A binder for this site on DNA-3-methyladenine glycosylase I from Chloroflexota must cover aromatic and methionine side chains while also accommodating the charged residues and exposed backbone of the surrounding loops. The design considered here is a helical minibinder of 79 residues. All structures and binding outcomes are computed, and none has been checked by experiment.

Target sequence: MEATETTDQAHDHRAPQQIVPQRTGDYLEVMSKAIFQTGISWKVVENKWPGIHDAFRGFDHRLVASFNEAELAELSADPRVIRNRRKIEAIVDNARTMLDLEEQHGGFQNYLRSHGDFDATVAELRKRFKFLGEMGCFYFLYVVGEEVPSYEDWCRSRGREPMTAAAPKGA

Starting binder sequence: QSLYEYLQSLAKRKMREAIEEIERRSSSSSSSNKKQRQKASFEIFFSMWPLRNELKKALKDRGVEDAEEIVAEIFKRIQ

Co-folded model of the target and the binder:
């Protein structure tokens, strides 16, 4: 595990800029970025994002939802994307899910706000969308401007005291 | 000390260092409103992302089949 210390010093974990979604494709784009970031440096994903954006047809959720096997194969071989077939398939499936949910709720924002609180929203997202863990949900909700708990509240809702910069005595 | 306890101690130390840095940056911005607190909290929440990814890779490279579950458990108790 000796390599972990050098990577921590090189990382920039600054919060991304939040957006005000204008269409369902904006939600798909942010969710897809969270998925690609799983297990990969955020800087790498950000550097590749213009190419990924173009390869996914600007994340128009209706176009992405319509991708067939030939389009999936082309995308999976495209050097502009992060070539992970499972993530790419998940993104297409997620676009189909977003299309269905926006129809059912009269808009995707209405779907997101129909669950009552953060924990219920995360549970719903993880049930319906592929490749999206708890941290991916937090990333997604934060970036699209939905309410997320503070670190302190998140810790306490899980029965833990938040960690502070100072080490606790007797710990 | 077991490997699990060692990894938890390492993760805790790295997270305290990250919190110190994030709080230093927040103090220099002169605001403690709700939006700034959420931004700082996001950065604390994700401060361990690189370490999580490196641990998963290292465990998988060593043939540990439940690497993702092990790493998730380490960080569930910390974050």
């Amino acid at each position: 595990m000796e390599a972990t210390e050098t990577t921590d010093q090189a990382h920039d974990h600054r919060a991304p800029q939040q957006i005000v979604p204008q269409r369902t494709g904006d939600y798909l784009e942010v969710m897809s970025k969270a998925i690609f970031q799983t297990g990969i440096s955020w800087k790498v994903v950000e550097n590749k994002w213009p190419g990924i954006h173009d390869a996914f047809r600007g994340f128009d959720h209706r176009l992405v939802a319509s991708f067939n096997e030939a389009e999936l194969a082309e995308l999976s071989a495209d050097p502009r994307v992060i070539r992970n077939r499972r993530k790419i398939e998940a993104i297409v499936d997620n676009a189909r899910t977003m299309l269905d949910l926006e129809e059912q709720h009269g808009g995707f924002q209405n779907y997101l706000r129909s669950h009552g609180d953060f924990d219920a929203t995360v549970a719903e997202l993880r049930k319906r969308f592929k490749f999206l863990g708890e941290m991916g949900c937090f990333y997604f909700l934060y970036v699209v401007g939905e309410e997320v708990p503070s670190y302190e509240d998140w810790c306490r809702s899980r029965g833990r005291e938040p960690m502070t910069a100072a080490a606790p005595k007797g710990a | 000390q077991s490997l699990y306890e060692y990894l938890q101690s390492l993760a805790k130390r790295k997270m305290r260092e990250a919190i110190e840095e994030i709080e230093r940056r927040s103090s220099s911005s002169s605001s403690s409103n709700k939006k700034q607190r959420q931004k700082a909290s996001f950065e604390i929440f994700f401060s361990m992302w690189p370490l999580r990814n490196e641990l998963k890779k290292a465990l998988k490279d060593r043939g540990v089949e439940d690497a993702e579950e092990i790493v998730a458990e380490i960080f569930k108790r910390i974050q």

Each mutant is made from, and compared with, the best design so far, called the incumbent. Substitutions are always in the binder.

## Mutant 1: positions 42 and 43

Phe42 to Gln and Glu43 to Asp are evaluated together in helix 2. Phe42 lies against target Ala15, Pro16, Trp42, Phe138, Tyr139 and Tyr142, while Glu43 touches target Arg14 and hydrogen-bonds to the Ala15 backbone. This binder is predicted to bind about as strongly as the starting design, which is retained.

Gln42 touches only target Tyr142, and Asp43 preserves the backbone bond. The binder shifts and gains contacts with target Asp12 and His13, which may offset the lost aromatic packing.

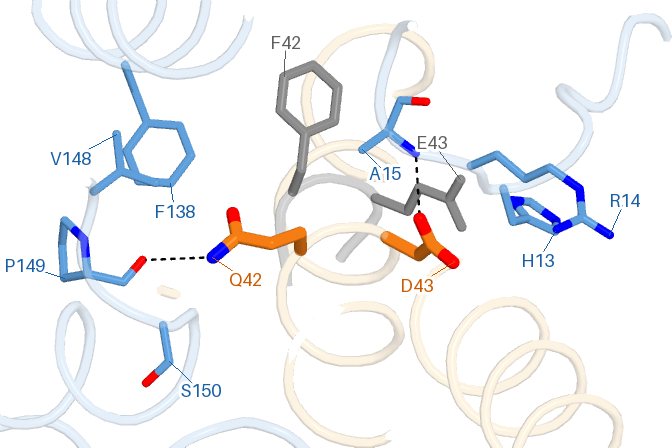
Phe42 to Gln and Glu43 to Asp near target Arg14, Ala15 and Phe138, with old side chains gray, new ones orange and target residues blue. These views use one predicted model apiece and draw its polar contacts as dashes; the text follows the consensus of the predictions, so the two can differ.

## Mutant 2: positions 42 and 76

Phe42 to His alters the same aromatic contact, and Lys76 to Asp changes a helix 3 residue whose backbone bonds to target Arg160. The variant gains predicted affinity and becomes the incumbent.

His42 meets target Tyr142 and Val148 and hydrogen-bonds to the Pro149 backbone. The binder shifts, bringing its Phe46 onto target Ala15 and Pro16. Asp76 keeps the backbone bond and removes a positive charge near the arginine. Either substitution could account for the gain.

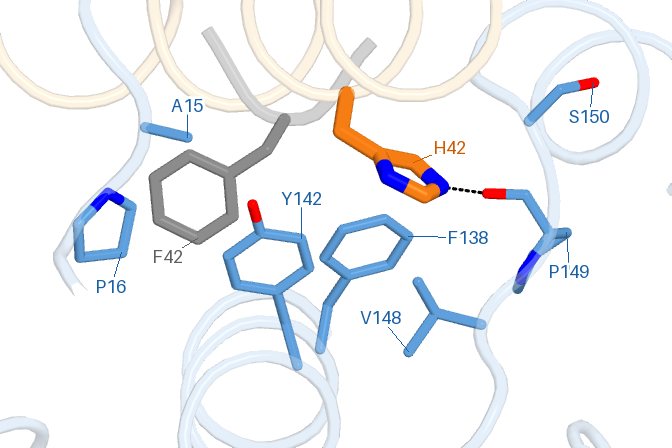
Phe42 to His, with target Tyr142, Val148 and Pro149.

## Mutant 3: positions 50 and 57

Neither Pro50 nor Lys57, both in helix 2, has a stable contact with the target. When Pro50 to Glu and Lys57 to Gln are introduced, predicted binding improves, and both are carried forward.

Glu50 contacts target His11 and Ser41 and hydrogen-bonds to Trp42, while Gln57 grazes target Gly39 and Ile40. Removing a proline may also regularize the helix by restoring a backbone NH, although the individual contributions are unresolved.

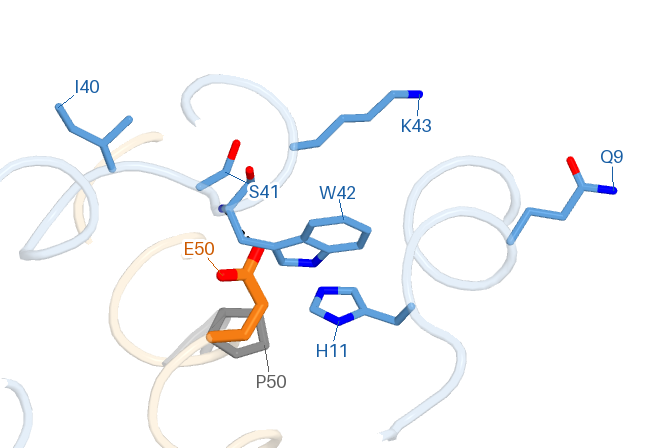
Pro50 to Glu, with target His11, Ser41 and Trp42.

## Mutant 4: positions 47 and 49

The next pair is Ser47 to Ala and Trp49 to Tyr. Ser47 hydrogen-bonds to target His13, and Trp49 rests on target Ala34, Met135, Gly136 and Tyr139. This binder is predicted to bind more strongly and replaces the incumbent.

Tyr49 retains most of that packing, adds target Trp42 and hydrogen-bonds to the Gly136 backbone. Ala47 only brushes His13. A ring that both packs and anchors a polar group plausibly suits this surface, though alanine's preference for helices may also contribute.

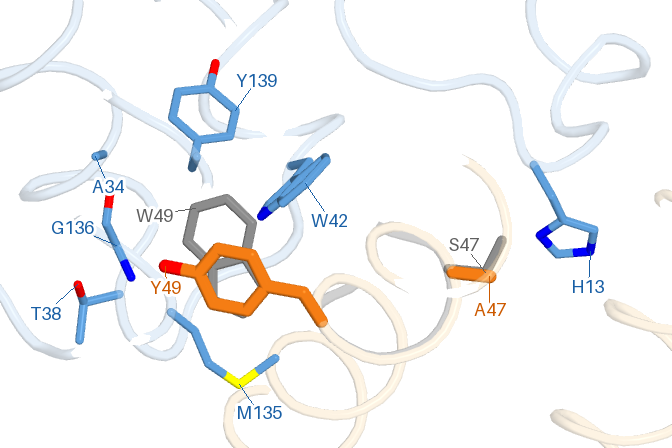
Trp49 to Tyr and Ser47 to Ala, with target His13, Trp42, Met135, Gly136 and Tyr139.

## Mutant 5: positions 22 and 45

Ile22 to Thr replaces a helix 1 residue touching target His13. Phe45 to Met replaces a ring set among target Met135, Phe138, Tyr151 and Trp154. The variant suffers a large loss of predicted affinity and is discarded.

Thr22 makes no lasting contact, and Met45 stays among the aromatics but loses target Met135. A flexible chain probably fills this hollow less well than a ring, and the lost His13 contact may add to the cost.

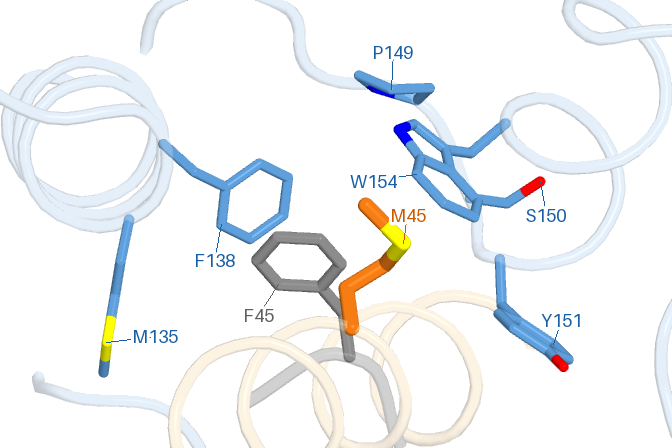
Phe45 to Met, with target Met135, Phe138, Tyr151 and Trp154.

## Mutant 6: positions 19 and 41

Binder Ile19 lies along target Met163, Thr164 and Ala165, and binder Ser41 hydrogen-bonds to target Glu152 and the Tyr151 backbone. When Ile19 to Arg and Ser41 to Ala are introduced, predicted binding declines sharply, and the incumbent stands.

Arg19 bonds to the Thr164 backbone but leaves Met163 and Ala165. Ala41 touches target Ser150 and has no hydroxyl to maintain the serine's bonds. The loss likely reflects some combination of poorer nonpolar packing and missing polar anchors.

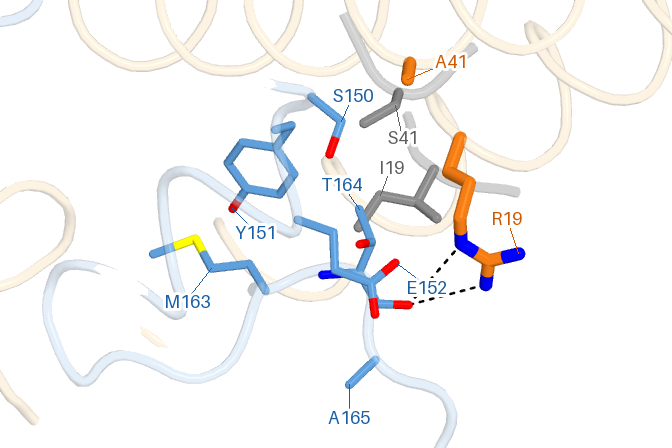
Ile19 to Arg and Ser41 to Ala, with target Tyr151, Glu152, Met163, Thr164 and Ala165.

## Mutant 7: positions 46 and 48

Phe46 to Trp is evaluated with Met48 to Leu. Phe46 is surrounded by target Ala15, Pro16, Trp42, Phe138, Tyr139 and Tyr142, and Met48 contacts target Tyr151 and Trp154. This binder is predicted to bind more weakly and is not kept.

Trp46 retains the same partners and adds target Arg14, but binder His42 loses target Tyr142. Leu48 trades its aromatic neighbors for target Met135. Crowding by the larger ring and the shorter reach of leucine are both plausible causes.

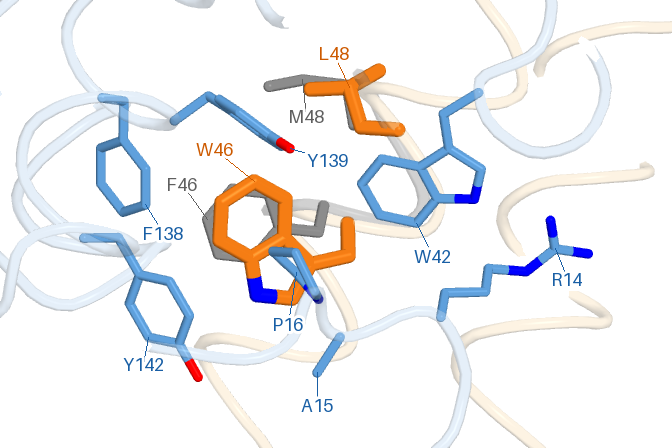
Phe46 to Trp and Met48 to Leu, with target Ala15, Pro16, Trp42, Phe138, Tyr139 and Tyr142.

## Mutant 8: positions 42 and 50

His42 to Phe and Glu50 to Pro restore two starting residues. His42 touches target Tyr142 and Val148 and bonds to the Pro149 backbone, while Glu50 now rests on target Trp42. The variant loses much of its predicted affinity and is set aside.

Phe42 recovers its original broad packing but cannot make the backbone bond, and Pro50 touches target His13 instead of Trp42. Extensive packing at position 42 thus appears insufficient, although proline in the helix could explain much of the loss.

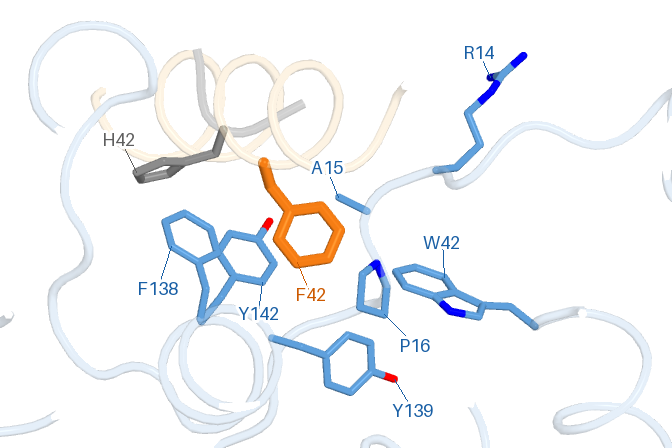
His42 to Phe, with target Ala15, Pro16, Trp42, Phe138, Tyr139 and Tyr142.

## Mutant 9: positions 39 and 53

Binder Lys39 sits near the like-charged target Arg14, and binder Asn53 hydrogen-bonds to the backbone of target Gln37 and Gly39. When Lys39 to Ile and Asn53 to Phe are introduced, predicted binding falls steeply, so neither is adopted.

Ile39 has no stable partner. Phe53 lies on target Gly39, Ile40 and Ser41 without the asparagine's bonds, and binder Tyr49 loses its bond to target Gly136. Any relief of charge repulsion seems outweighed by these polar losses.

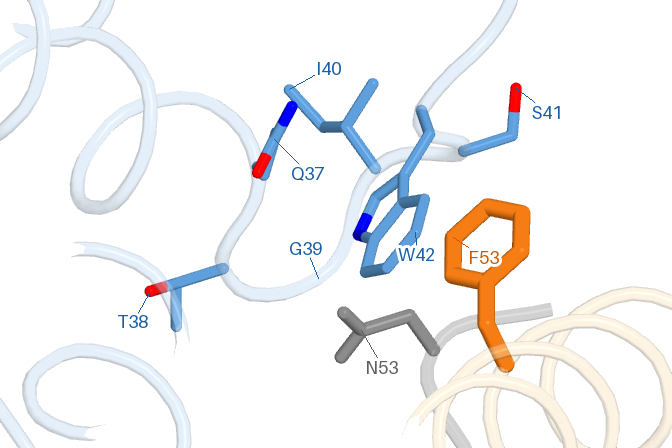
Asn53 to Phe, with target Gln37, Gly39, Ile40 and Ser41.

## Mutant 10: positions 25 and 49

Arg25 to His is paired with Tyr49 to Phe. Arg25 touches target Arg14 and bonds to the Asp12 backbone, while Tyr49 packs around target Met135 and bonds to the Gly136 backbone. This binder is predicted to bind far more weakly and is dropped.

His25 contacts only target His11. Phe49 keeps target Trp42, Met135 and Tyr139 but loses Gly136. The result is consistent with a useful tyrosine hydroxyl, but does not isolate it, since each substitution removes a bond to backbone.

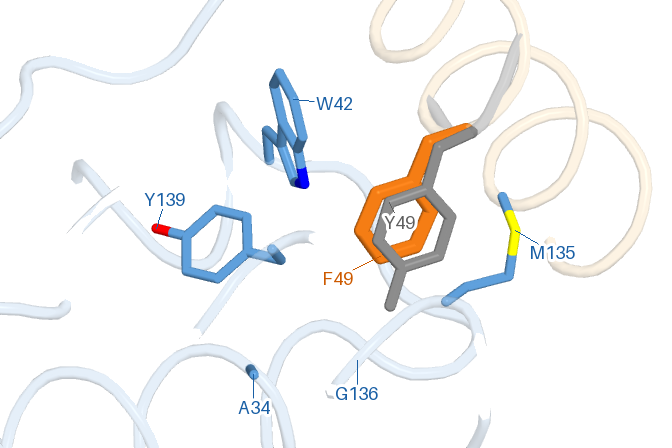
Tyr49 to Phe, with target Trp42, Met135, Gly136 and Tyr139.

## Mutant 11: positions 14 and 42

Lys14 to Glu changes a helix 1 residue with no stable target contact, and His42 to Glu removes the ring beside target Tyr142, Val148 and Pro149. The variant's predicted affinity drops substantially, leaving the incumbent in place.

Glu14 likewise makes no contact. Glu42 hydrogen-bonds to Tyr142 but loses Val148 and Pro149. Since neutral glutamine is tolerated here in mutant 1, the likely difficulty is a negative charge in a largely nonpolar site, though an indirect effect of Glu14 remains possible.

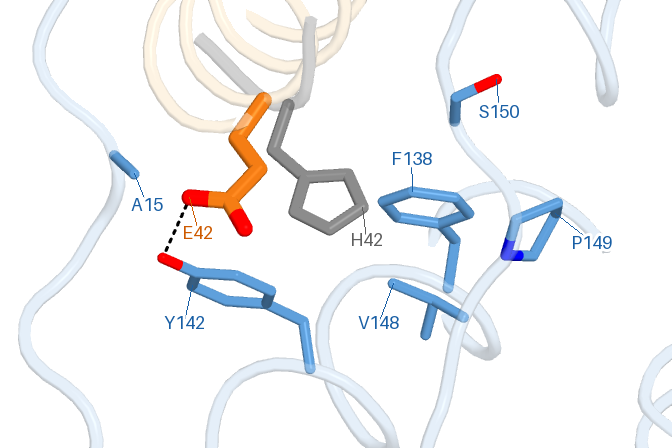
His42 to Glu, with target Tyr142, Val148 and Pro149.

## Mutant 12: positions 19 and 25

Binder Ile19 covers target Met163 through Ala165, and binder Arg25 bonds to the target Asp12 backbone. When Ile19 to Arg and Arg25 to Lys are introduced, predicted binding declines, and the mutant is discarded.

Arg19 again contacts only Thr164, and Lys25 scarcely reaches Asp12. Both mutants carrying Arg19 fare worse, suggesting that its backbone bond is a poor exchange for isoleucine's packing, although neither tests it alone.

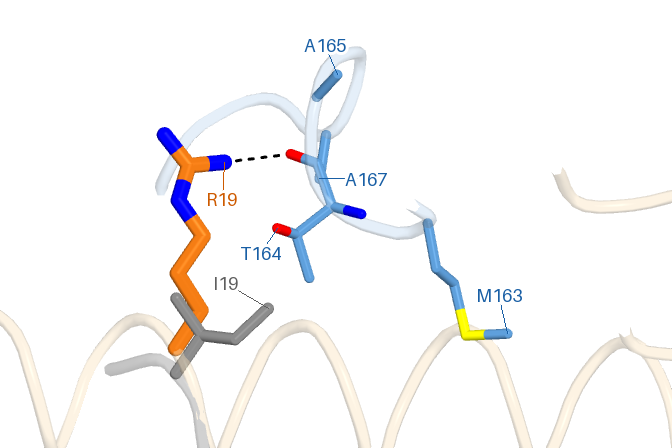
Ile19 to Arg, with target Met163, Thr164 and Ala165.

## Mutant 13: positions 45 and 50

Phe45 to Gly and Glu50 to Phe are evaluated together. Phe45 occupies the hollow lined by target Met135, Phe138, Tyr151 and Trp154, and Glu50 touches target Trp42. This binder is predicted to bind much more weakly and is not retained.

Gly45 makes only marginal contact with Met135 and Tyr151, while Phe50 gains no partner beyond Trp42. Glycine probably leaves a cavity and loosens the helix, in keeping with the loss that accompanies methionine at this position.

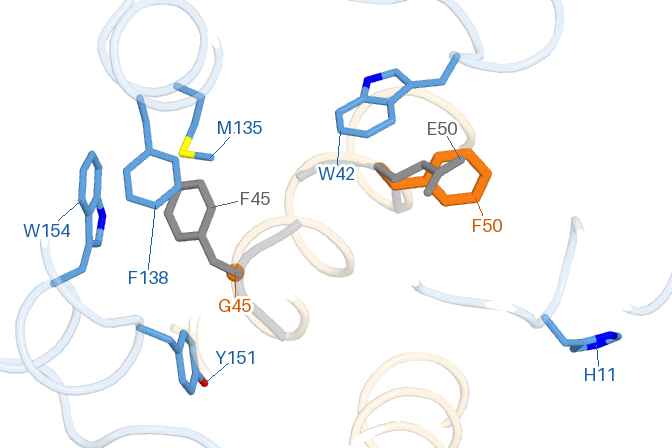
Phe45 to Gly and Glu50 to Phe, with target Trp42, Met135, Phe138, Tyr151 and Trp154.

## Mutant 14: positions 68 and 79

Glu68 to Asp shortens a helix 3 residue that grazes target Gly39. Gln79 to Met replaces the terminal residue, which touches target Arg160 and Met163 and hydrogen-bonds to Tyr151 and the Glu161 backbone. The variant roughly keeps its predicted affinity, and the incumbent is unchanged.

Asp68 loses contact, and Met79 settles against target Cys155 and Arg160. The terminal hydrogen bonds appear dispensable, perhaps because new packing compensates.

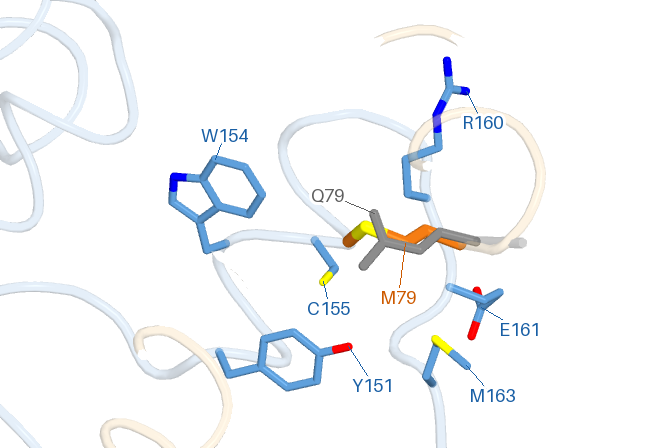
Gln79 to Met, with target Tyr151, Cys155, Arg160 and Met163.

## Mutant 15: positions 15 and 25

Binder Met15 touches target Met163, and binder Arg25 engages target Asp12 and Arg14. When Met15 to Val and Arg25 to Lys are introduced, predicted binding weakens, and neither is carried forward.

Val15 still contacts Met163, whereas Lys25 has no persistent partner. Every replacement of Arg25 loses the Asp12 backbone bond and accompanies a decline. Its reach and hydrogen bonding may therefore outweigh repulsion from Arg14, although a second substitution is always present.

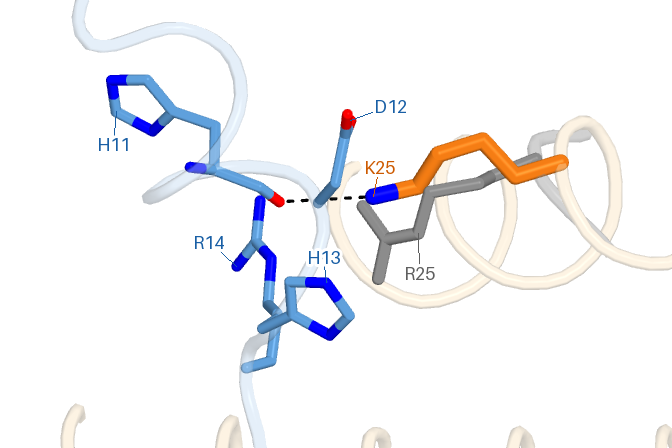
Arg25 to Lys, with target Asp12, His13 and Arg14.

## Mutant 16: positions 23 and 56

Glu23 to Lys and Lys56 to Glu each reverse a charge. Glu23 lightly touches target Ala165, and Lys56 rests on target Gly39. This binder is predicted to bind about as strongly as the incumbent, which stays.

Lys23 grazes target Thr164, and Glu56 remains on Gly39. Neither position contacts a charged target residue, which probably explains the tolerance.

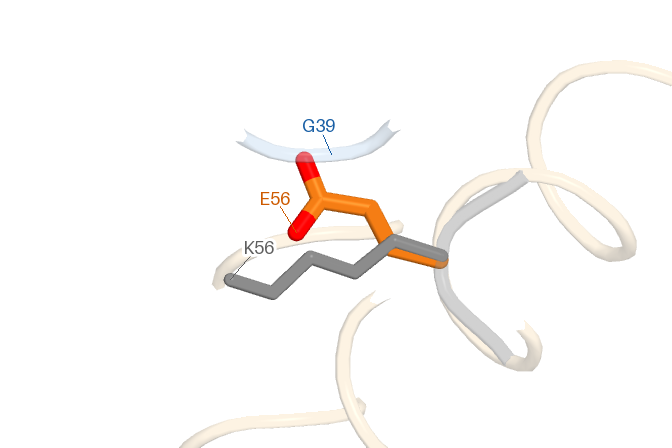
Lys56 to Glu, with target Gly39.

## Mutant 17: positions 16 and 68

Arg16 to His changes a residue lying on target Ala165, and Glu68 to Phe changes one in faint contact with target Gly39. The variant's predicted affinity is essentially unchanged, and it is not adopted.

His16 skims target Met163 through Ala165, and Phe68 meets target Thr38 and Gly39. These peripheral contacts seem to matter little, or to offset each other.

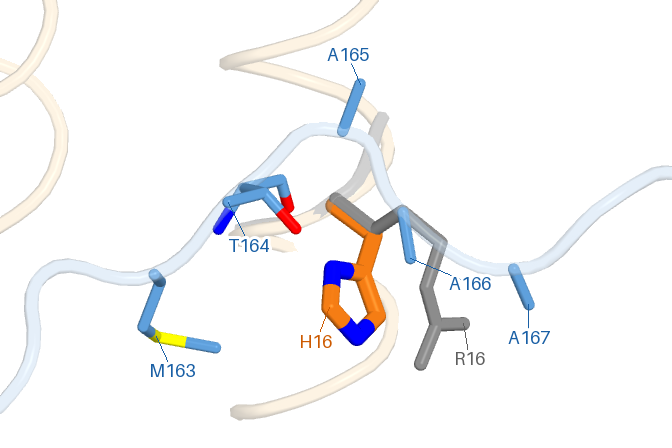
Arg16 to His, with target Met163, Thr164 and Ala165.

## What the predictions favor

The best design overall is mutant 4, which has a confidently modelled interface and is predicted to bind far better than the starting design. It carries Phe42 to His, Ser47 to Ala, Trp49 to Tyr, Pro50 to Glu, Lys57 to Gln and Lys76 to Asp.

Final binder sequence: QSLYEYLQSLAKRKMREAIEEIERRSSSSSSSNKKQRQKASHEIFFAMYELRNELKQALKDRGVEDAEEIVAEIFDRIQ

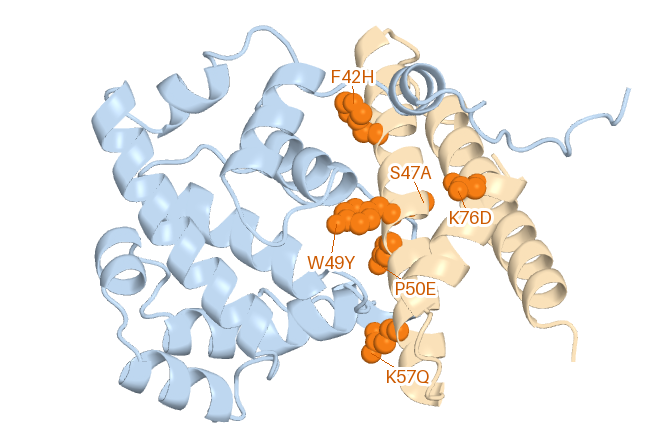
The final complex, with the target pale blue, the binder pale orange and side chains that differ from the start shown as orange spheres.

Because substitutions come in pairs, preferences at single positions are inferences. The predictions favor a core on binder helix 2, with Phe45 and Phe46 filling the target's aromatic hollows and Met48 lying against target Tyr151 and Trp154.

Around this core, they favor side chains that hydrogen-bond to target backbone: binder Ser41 to Tyr151, His42 to Pro149, Tyr49 to Gly136, Asn53 to Gln37 and Gly39, and Gln57 to Ser41. Binder Glu50 rests on target Trp42, and binder Asp76 forms a salt bridge with target Arg160 in the final model. On helix 1, nonpolar Ile19 suits target Met163 through Ala165, and the long Arg25 reaches the target Asp12 backbone.

Binder positions 16, 23, 56, 68 and 79 appear permissive. The predictions argue against removing the ring at 45, enlarging it at 46, placing charge at 19, acid at 42 or proline at 50, and trading backbone hydrogen bonds for nonpolar contact alone.